# Designing a minibinder against a VapC45 PIN-like protein

The starting design is a 74-residue minibinder that lays its second strand alongside a strand of the target, a VapC45 PIN-like domain-containing protein from unclassified Betaproteobacteria.

Target sequence: MPRSAARLASLTFFLDHQIGRYQVAEALRAAGAKVEVHLDYFAGNVPDVEWIPEVARRNWVLITKDQNIRRNPMERAAYEAAKLRGFVATGKDMSGEELGELLVRCLPGMVRRVAGRPGPLLFTISRGGVFAKLI

Starting binder: MSEPKLRRTLVINLEFDGEPVEVHVENEAFIEAYGRVLAANIGPAAEELLKLPGMEDFAGAKIKSFRIVEEPED

The predicted pose of the binder on its target:
């Protein structure tokens, strides 16, 4: 098995509620990623303080559009304390199809940044596919 | 002699909103387009990094340094 395929197989990505249930998950799965979605595990109104530790315990890699993890000190502290690894898509007004296409293009880069690496790790992904390491 | 294929990442260290940020650009076309100017270490060339697609979030940032990192392909 190629090293990149082994690294991808070692990861499960978790899509938060804002990403939605279907389009992005389907695109990433078609590209070979293991994907879990928020509403399969948590009610839509579950606060971040409740689901973040559970995602971290499962060693899943977060994908979100919620910039409050970056900008809100309490949410950032919860993220760091949980040792999460994750990505924030920062592109505005992207359809689920556009976001899925972007994340598939960025999938090898996401794998390289988190596979085999301990948290906390936090990157943004711009609409242009540029990574920025925040943590 | 034939070299192994390498993947390049342009790593940019900048200051934005008073905080350090490390930005990674992996698009080869963008790296190629700016590589000659960046390699010359010309001061005004550093500001061209803010014009790369995907750098819109960092408008007004102060470029501190940059480097090209090469890694083997999988």
């Amino acid at each position: 098995m190629p090293r990149s395929a082994a690294r991808l197989a070692s990861l499960t990505f978790f899509l938060d509620h804002q990403i939605g249930r279907y389009q992005v998950a389907e695109a990433l799965r078609a590209a070979g990623a293991k994907v879990e979605v928020h509403l399969d595990y948590f009610a839509g109104n579950v606060p971040d303080v409740e689901w973040i530790p559970e995602v971290a315990r499962r060693n899943w890699v977060l994908i979100t559009k919620d910039q409050n993890i970056r900008r809100n000190p309490m949410e950032r502290a919860a993220y760091e304390a949980a040792k999460l690894r994750g990505f924030v898509a920062t592109g505005k007004d992207m359809s689920g199809e556009e976001l899925g296409e972007l994340l598939v293009r960025c999938l090898p880069g996401m794998v390289r940044r988190v596979a085999g690496r301990p948290g906390p790790l936090l990157f943004t992904i711009s609409r242009g596919g540029v990574f920025a390491k925040l943590i | 002699m034939s070299e192994p294929k390498l993947r390049r990442t342009l790593v940019i260290n900048l200051e934005f909103d008073g905080e350090p940020v490390e930005v990674h650009v992996e698009n080869e076309a963008f790296i190629e387009a700016y590589g000659r100017v960046l390699a010359a270490n010309i001061g005004p060339a550093a500001e061209e990094l803010l014009k790369l697609p995907g750098m819109e979030d960092f408008a007004g940032a102060k470029i501190k340094s940059f480097r090209i990192v090469e890694e083997p392909e999988d």

Binder Glu22 and His24 make backbone hydrogen bonds with target Lys133 and Phe131, respectively. His24 also rests against Phe131 and hydrogen-bonds to target Arg113, while binder Glu26 forms salt bridges with Arg112 and Arg113. The binder's Arg7 lies against Arg112 despite their like charges.

Nearby, binder Val25 and Phe58 cover target Val130 and Ala132. In the binder's loops, Gly54 and Asp57 hydrogen-bond to target Ser126 and Thr90, and the terminal Asp74 touches target Ser4.

All structures and binding outcomes here are computed, not measured. Each mutant is built from and compared with the parent, meaning the best design so far, and mutations always refer to the binder.

## 1. Val21Leu/His24Asp/Gly54Trp/Asp74Ser

This mutant underperforms the starting design in silico by a wide margin. No reliable binding arrangement emerges, so only the old contacts can guide us.

Aspartate at 24 lacks the ring that lay against target Arg113 and Phe131, and tryptophan at 54 adds bulk where the backbone met target Ser126. Either could be costly. Val21 only grazed target residues 132 to 134 and Asp74 touched Ser4, but those mutations cannot be cleared of blame.

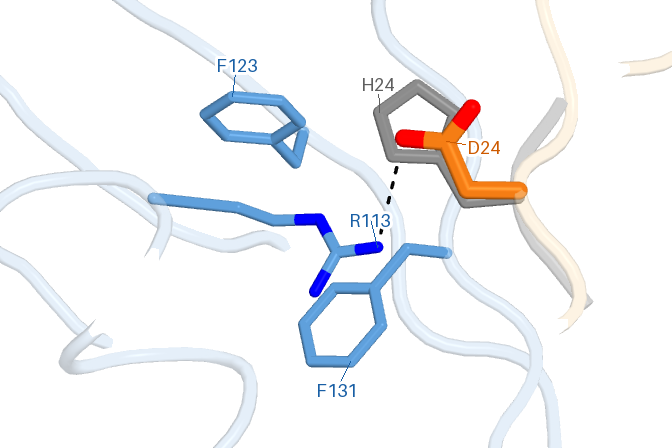
His24Asp near target Arg113, Phe123 and Phe131, with the old side chain gray, the new one orange and target residues blue. Dashes in these pictures mark polar contacts in a single prediction; some don't hold up in repeat predictions, and the text doesn't count them.

## 2. Phe66Tyr

The modelled interface improves greatly, and Tyr66 is carried forward. Neither ring makes a lasting target contact from this position in the binder's third strand.

The gains appear elsewhere: binder Glu19 forms a salt bridge with target Arg76, and binder Phe30 settles against target Val130. The added hydroxyl may subtly adjust the binder's fold or seating, though the contacts do not show how.

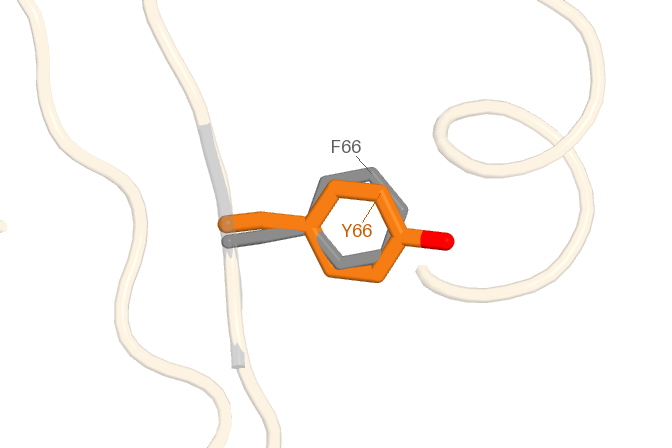
Phe66Tyr, with no target residue close enough to be drawn.

## 3. Phe30Arg/Ala33Arg/Ala46Ser/Tyr66Phe

Here the modelled interface deteriorates sharply. In the binder's first helix, Phe30 lay against target Val130, whereas Arg30 contacts target Gly128 and hydrogen-bonds to its backbone. Positions 33, 46 and 66 have no persistent target contact before or after.

Adding arginines against an arginine-rich site may be unfavorable. However, this mutant also undoes the helpful Phe66Tyr, which could account for much of the loss.

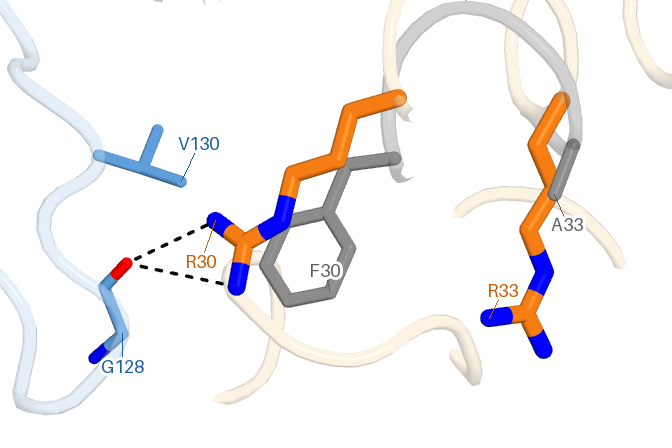
Phe30Arg and Ala33Arg with target Gly128 and Val130.

## 4. His24Glu/Ala33Glu/Leu38Ala/Ala46Ser

The combination strongly underperforms the parent in silico. Glu24 keeps the backbone bond to target Phe131 and replaces histidine's hydrogen bond and packing against Arg113 with a salt bridge. Binder Phe30, meanwhile, loses its contact with target Val130.

The other mutations sit in binder helices with no regular target contact. Shrinking Leu38 might loosen the fold, but this mutant cannot separate that from the change at 24.

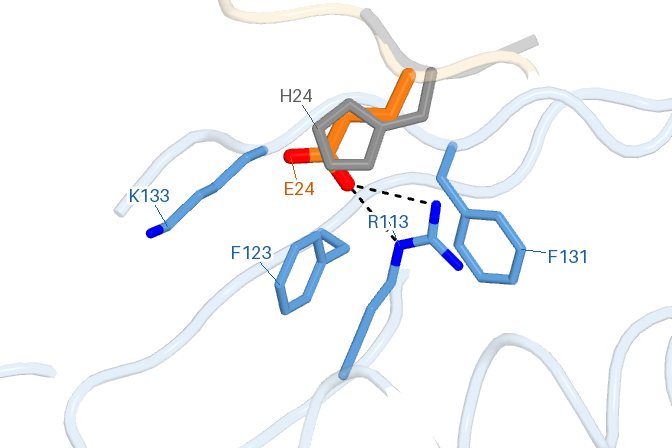
His24Glu with target Arg113, Phe123, Phe131 and Lys133.

## 5. Glu22Arg

With this single mutation, the modelled interface deteriorates badly. The backbone hydrogen bond from the binder's second strand to target Lys133 survives, so the contacts alone do not explain the result.

Electrostatics is a reasonable guess. The mutation turns a negative side chain positive beside a lysine, on a target face already rich in positive charge.

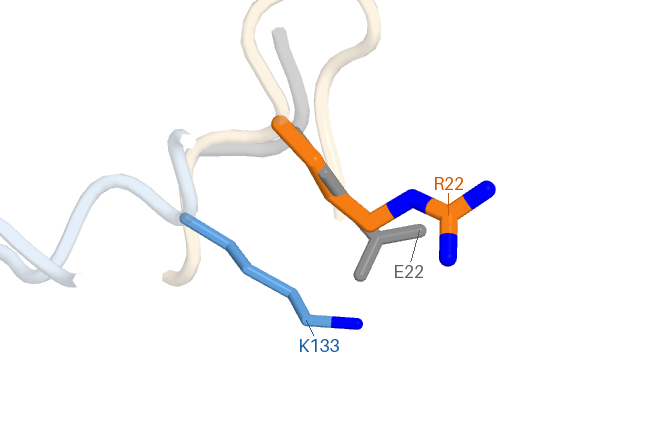
Glu22Arg beside target Lys133.

## 6. His24Glu

On its own, His24Glu underperforms heavily in silico. Glutamate again forms a salt bridge with target Arg113 and keeps the backbone bond to Phe131. Binder Gly54 picks up a backbone hydrogen bond to target Ser126, while binder Phe30 again leaves Val130.

In this parent, the salt bridge apparently does not repay the loss of histidine's packing on Arg113 or the accompanying shift in contacts. This mutation could be enough to explain mutant 4.

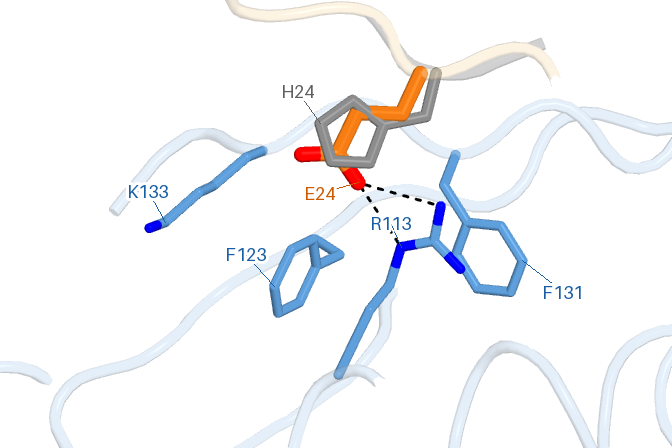
His24Glu among target Arg113, Phe123, Phe131 and Lys133.

## 7. Phe58Leu

The modelled interface deteriorates, though less severely than in the preceding mutants. Phe58 extends from a binder loop to cover target Ala132, while Leu58 makes no sustained target contact.

Alanine's side chain is just a methyl group, so its partner must supply the reach. Leucine is hydrophobic too, but seems too small for the job.

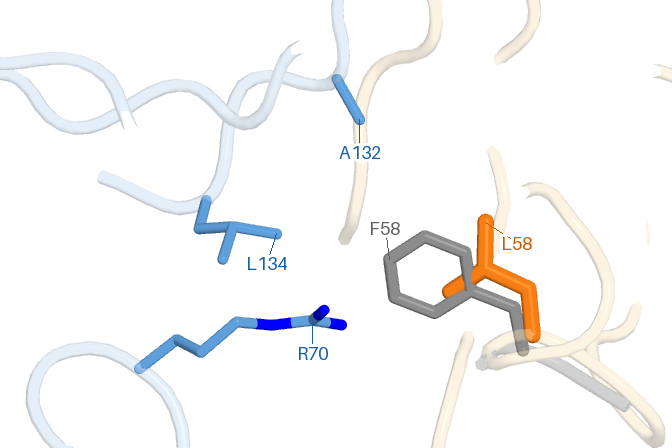
Phe58Leu with target Arg70, Ala132 and Leu134.

## 8. Glu26Arg

In silico, this charge reversal underperforms drastically, and the binder can no longer be placed with confidence. Glu26, in the loop after the second strand, bridged target Arg112 and Arg113. Arginine cannot make those salt bridges and would probably be repelled by both residues.

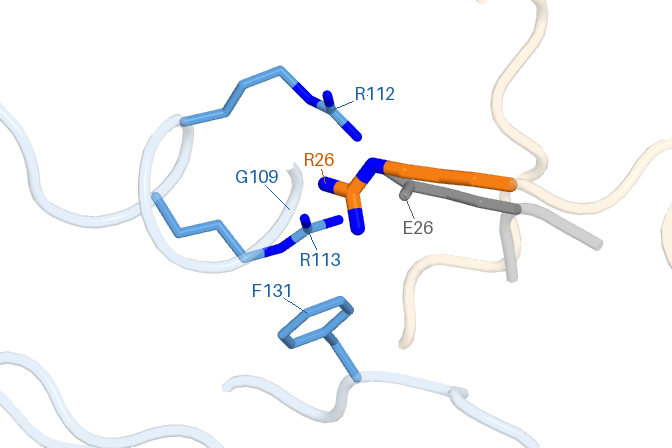
Glu26Arg laid onto the parent's pose, with target Gly109, Arg112, Arg113 and Phe131.

## 9. Glu19His/Glu22Lys/Glu26Asp/Asp74Gln

The modelled interface deteriorates severely, leaving no dependable pose. In the parent, binder Glu19 pairs with target Arg76, and binder Asp74 now pairs with the target's Arg7. Both acids are removed here.

Lys22 also puts positive charge beside target Lys133, and Asp26 has less reach toward Arg112 and Arg113. The overall loss of negative charge is a plausible cause, but we cannot tell whether aspartate alone would work at 26.

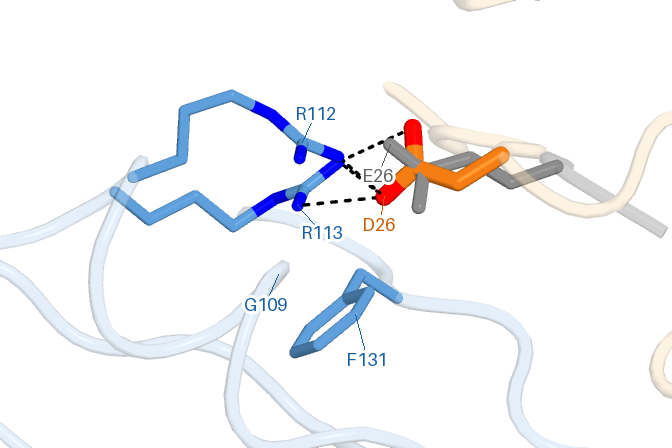
Glu26Asp with target Gly109, Arg112, Arg113 and Phe131.

## 10. Glu26Gln

Glu26Gln underperforms the parent in silico by a large margin and yields no trustworthy pose. Glutamine has nearly the same shape as glutamate and can still hydrogen-bond, but it cannot form salt bridges with target Arg112 and Arg113.

Together with Glu26Arg, this suggests that the negative charge itself matters at this position.

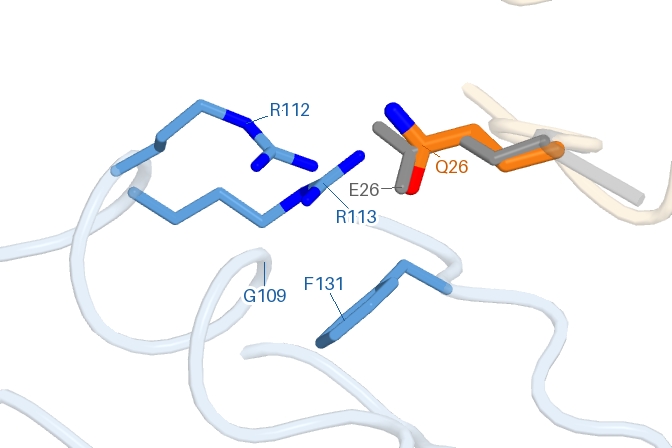
Glu26Gln near target Gly109, Arg112, Arg113 and Phe131.

## 11. Phe30Leu/Ala33Glu

This pair outperforms the parent in silico, and both mutations are kept. Leu30 only brushes target Val130, where Phe30 sat firmly, and position 33 still has no lasting target contact.

The contacts therefore do not explain the gain. Glu33 might help through long-range attraction, or leucine might fit the first helix better. Close packing between position 30 and Val130 is evidently dispensable, so its loss is a doubtful explanation for mutants 4 and 6.

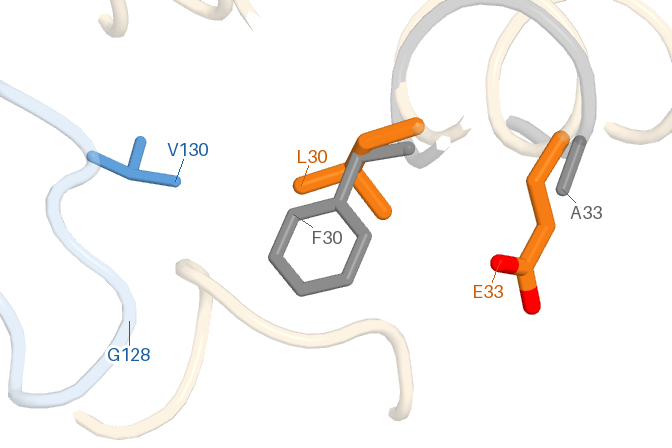
Phe30Leu and Ala33Glu with target Gly128 and Val130.

## 12. Arg7Lys/Gly54Thr

The result is a large deterioration of the modelled interface. In the binder's first strand, Lys7 still lies against target Arg112, without the close like-charge approach of Arg7. Thr54, like glycine, just skims target Ser126 and Val130.

Little here accounts for the loss. Arginine's flat guanidinium group can stack against another arginine, which lysine cannot imitate, and the loop may need glycine's flexibility. Both explanations remain open.

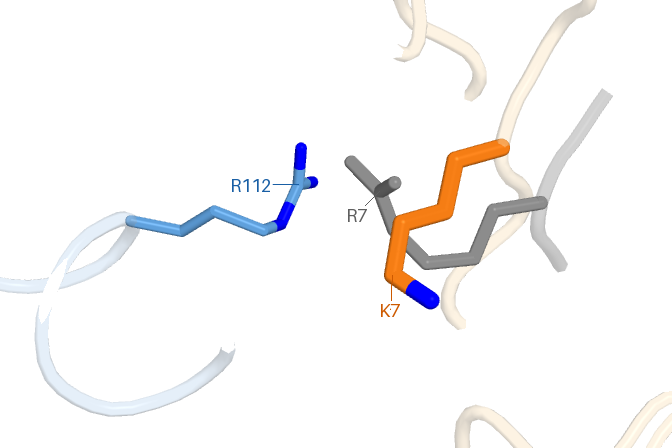
Arg7Lys beside target Arg112.

## 13. Asp17Glu/His24Glu/Asp57Asn/Ile63Leu

With these four mutations the modelled interface improves, and the mutant becomes the parent. Asp17 had no stable target contact, but the longer Glu17 reaches from its loop to form salt bridges with target Arg70 and Arg71. Neighboring binder Phe16 now rests against Arg70 and makes a backbone hydrogen bond to it.

Glu24 trades histidine's hydrogen bond and packing against target Arg113 for a salt bridge, retaining both the backbone bond and the packing with Phe131. Asn57 contacts target Thr90 as aspartate did, and position 63 stays out of the interface.

The new contacts around Glu17 are an appealing explanation, but no mutation is isolated. Since His24Glu was harmful alone in an earlier parent, it may either suit this background or be offset by its companions.

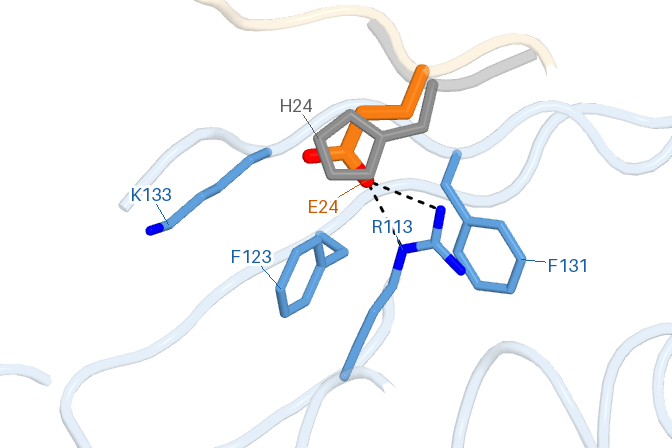
His24Glu alongside target Arg113, Phe123, Phe131 and Lys133.

## 14. Glu24Pro

The proline mutant falls far behind, underperforming in silico with no credible pose. Glu24 bridged target Arg113 and met Phe131 through both side chain and backbone.

Proline has neither a charge nor a backbone NH, and its ring fits poorly within a paired strand. It probably disrupts the strand pairing along with the salt bridge.

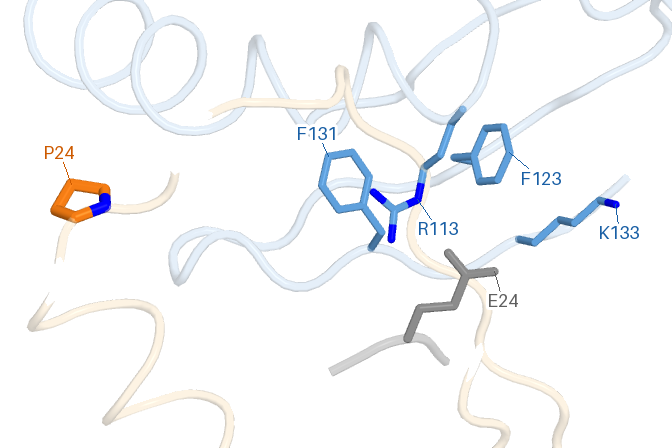
Glu24Pro laid onto the parent's pose, with target Arg113, Phe123, Phe131 and Lys133.

## 15. Phe16Arg/Glu19Met/Glu24Leu/Glu26Leu

These mutations make the modelled interface deteriorate steeply, and the binder's placement becomes uncertain. Hydrophobic residues replace the glutamates that paired with target Arg76, Arg112 and Arg113, while Arg16 brings like charge toward target Arg70.

Lost charge complementarity is the likely cause. Judging from mutant 10, neutralizing position 26 might be sufficient.

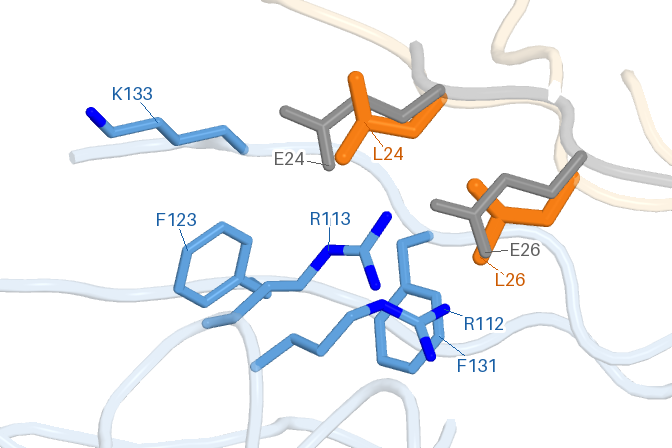
Glu24Leu and Glu26Leu laid onto the parent's pose, with target Arg112, Arg113, Phe123, Phe131 and Lys133.

## 16. Arg7Trp/Phe16Glu/Val23Tyr/Glu24Gln

This set markedly underperforms in silico, although several contacts appear. Trp7 extends beyond target Arg112 to Pro108 and Gly109, Tyr23 covers Val130 and Ala132 where valine hardly made contact, and binder Glu71 gains a salt bridge to Arg112. Gln24 keeps the backbone bond to Phe131 but no longer packs against it, and meets Arg113 through a hydrogen bond and packing instead of a salt bridge.

At the other end, Glu16 scarcely reaches target Arg70, and binder Glu17 and Glu19 lose their salt bridges to Arg70, Arg71 and Arg76. The added packing apparently cannot compensate, though which mutation releases that end is unclear.

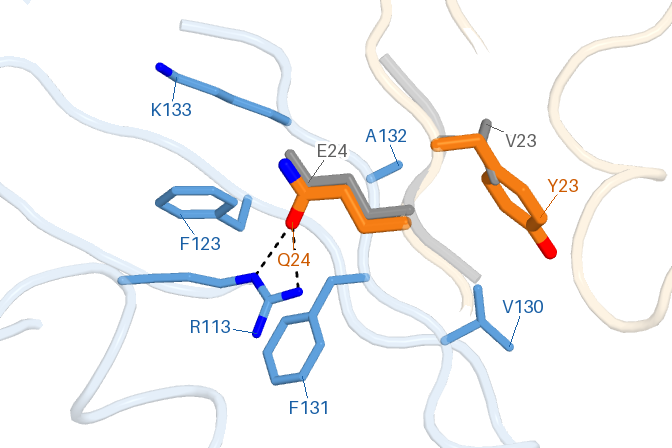
Glu24Gln and Val23Tyr with target Arg113, Phe123, Val130, Phe131, Ala132 and Lys133.

## 17. Glu17Gln/Asp74Val

Compared with the parent, the modelled interface deteriorates. Gln17 no longer holds target Arg70 and Arg71, and binder Phe16 loses its backbone bond to Arg70. At the binder's C-terminus, Val74 leans on target Arg3 in place of aspartate's salt bridge to the target's Arg7.

This fits a useful role for negative charge at 17, although the loss at 74 may contribute too.

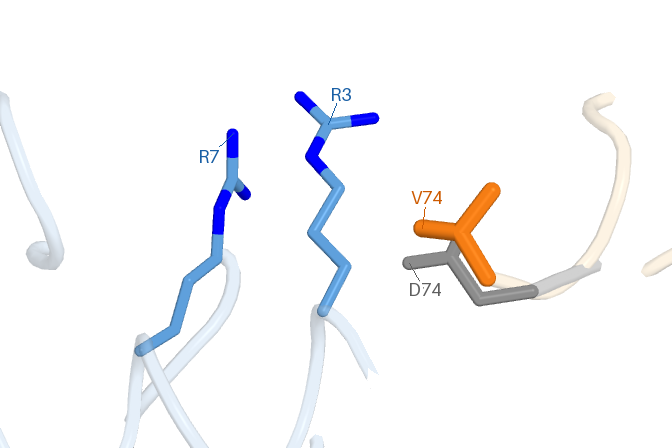
Asp74Val with target Arg3 and Arg7.

## 18. Val21Pro/Glu56Asp

In silico the double mutant underperforms by a long way and finds no convincing pose. Val21 sat against target Leu134, immediately before binder Glu22 and its backbone bond to Lys133. Glu56, in a loop, had only a glancing contact with target Ser126.

Proline distorting the paired strand seems the likelier cause, as at position 24, but Glu56Asp is not tested separately.

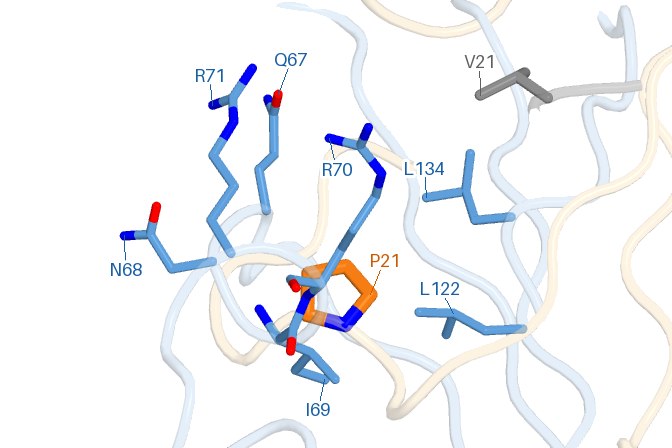
Val21Pro laid onto the parent's pose, with target Gln67, Asn68, Ile69, Arg70, Arg71, Leu122 and Leu134.

## What this target wants from a binder

The best design is mutant 13, which carries Asp17Glu/His24Glu/Phe30Leu/Ala33Glu/Asp57Asn/Ile63Leu/Phe66Tyr. It far outperforms the starting design in silico, and its interface is predicted with confidence.

Final binder: MSEPKLRRTLVINLEFEGEPVEVEVENEALIEEYGRVLAANIGPAAEELLKLPGMENFAGAKLKSYRIVEEPED

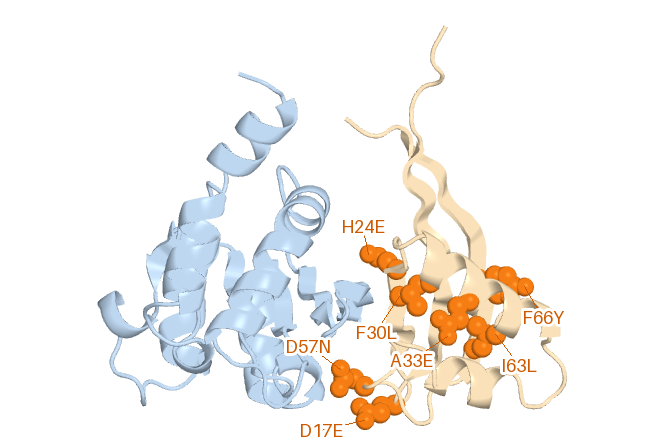
The final complex, with the target pale blue, the binder pale orange and side chains that differ from the start as orange spheres.

The predictions favor a binder strand that pairs with target Phe131 and Lys133 through the backbones of positions 24 and 22, with acidic side chains facing the surrounding arginines. The clearest case is Glu26 against target Arg112 and Arg113. Binder Glu17 reaches Arg70 and Arg71, Glu19 meets Arg76, and Asp74 meets the target's Arg7, though these are only tested in combinations. Glutamate at 24 pairs with Arg113 in the best design, but histidine does much better in the one direct comparison.

The favored packing uses a large aromatic at binder position 58 over target Ala132 and Leu134, supported by Val21 against Leu134 and Phe16 against Arg70. Polar Asn57 serves target Thr90. Tyr66 is strongly preferred to phenylalanine despite having no steady contact, and the binder's Arg7 and Gly54 are best left alone on present evidence.

The models argue against positive charge at 22 or 26, neutralizing Glu26, shrinking Phe58, and placing proline in the pairing strand.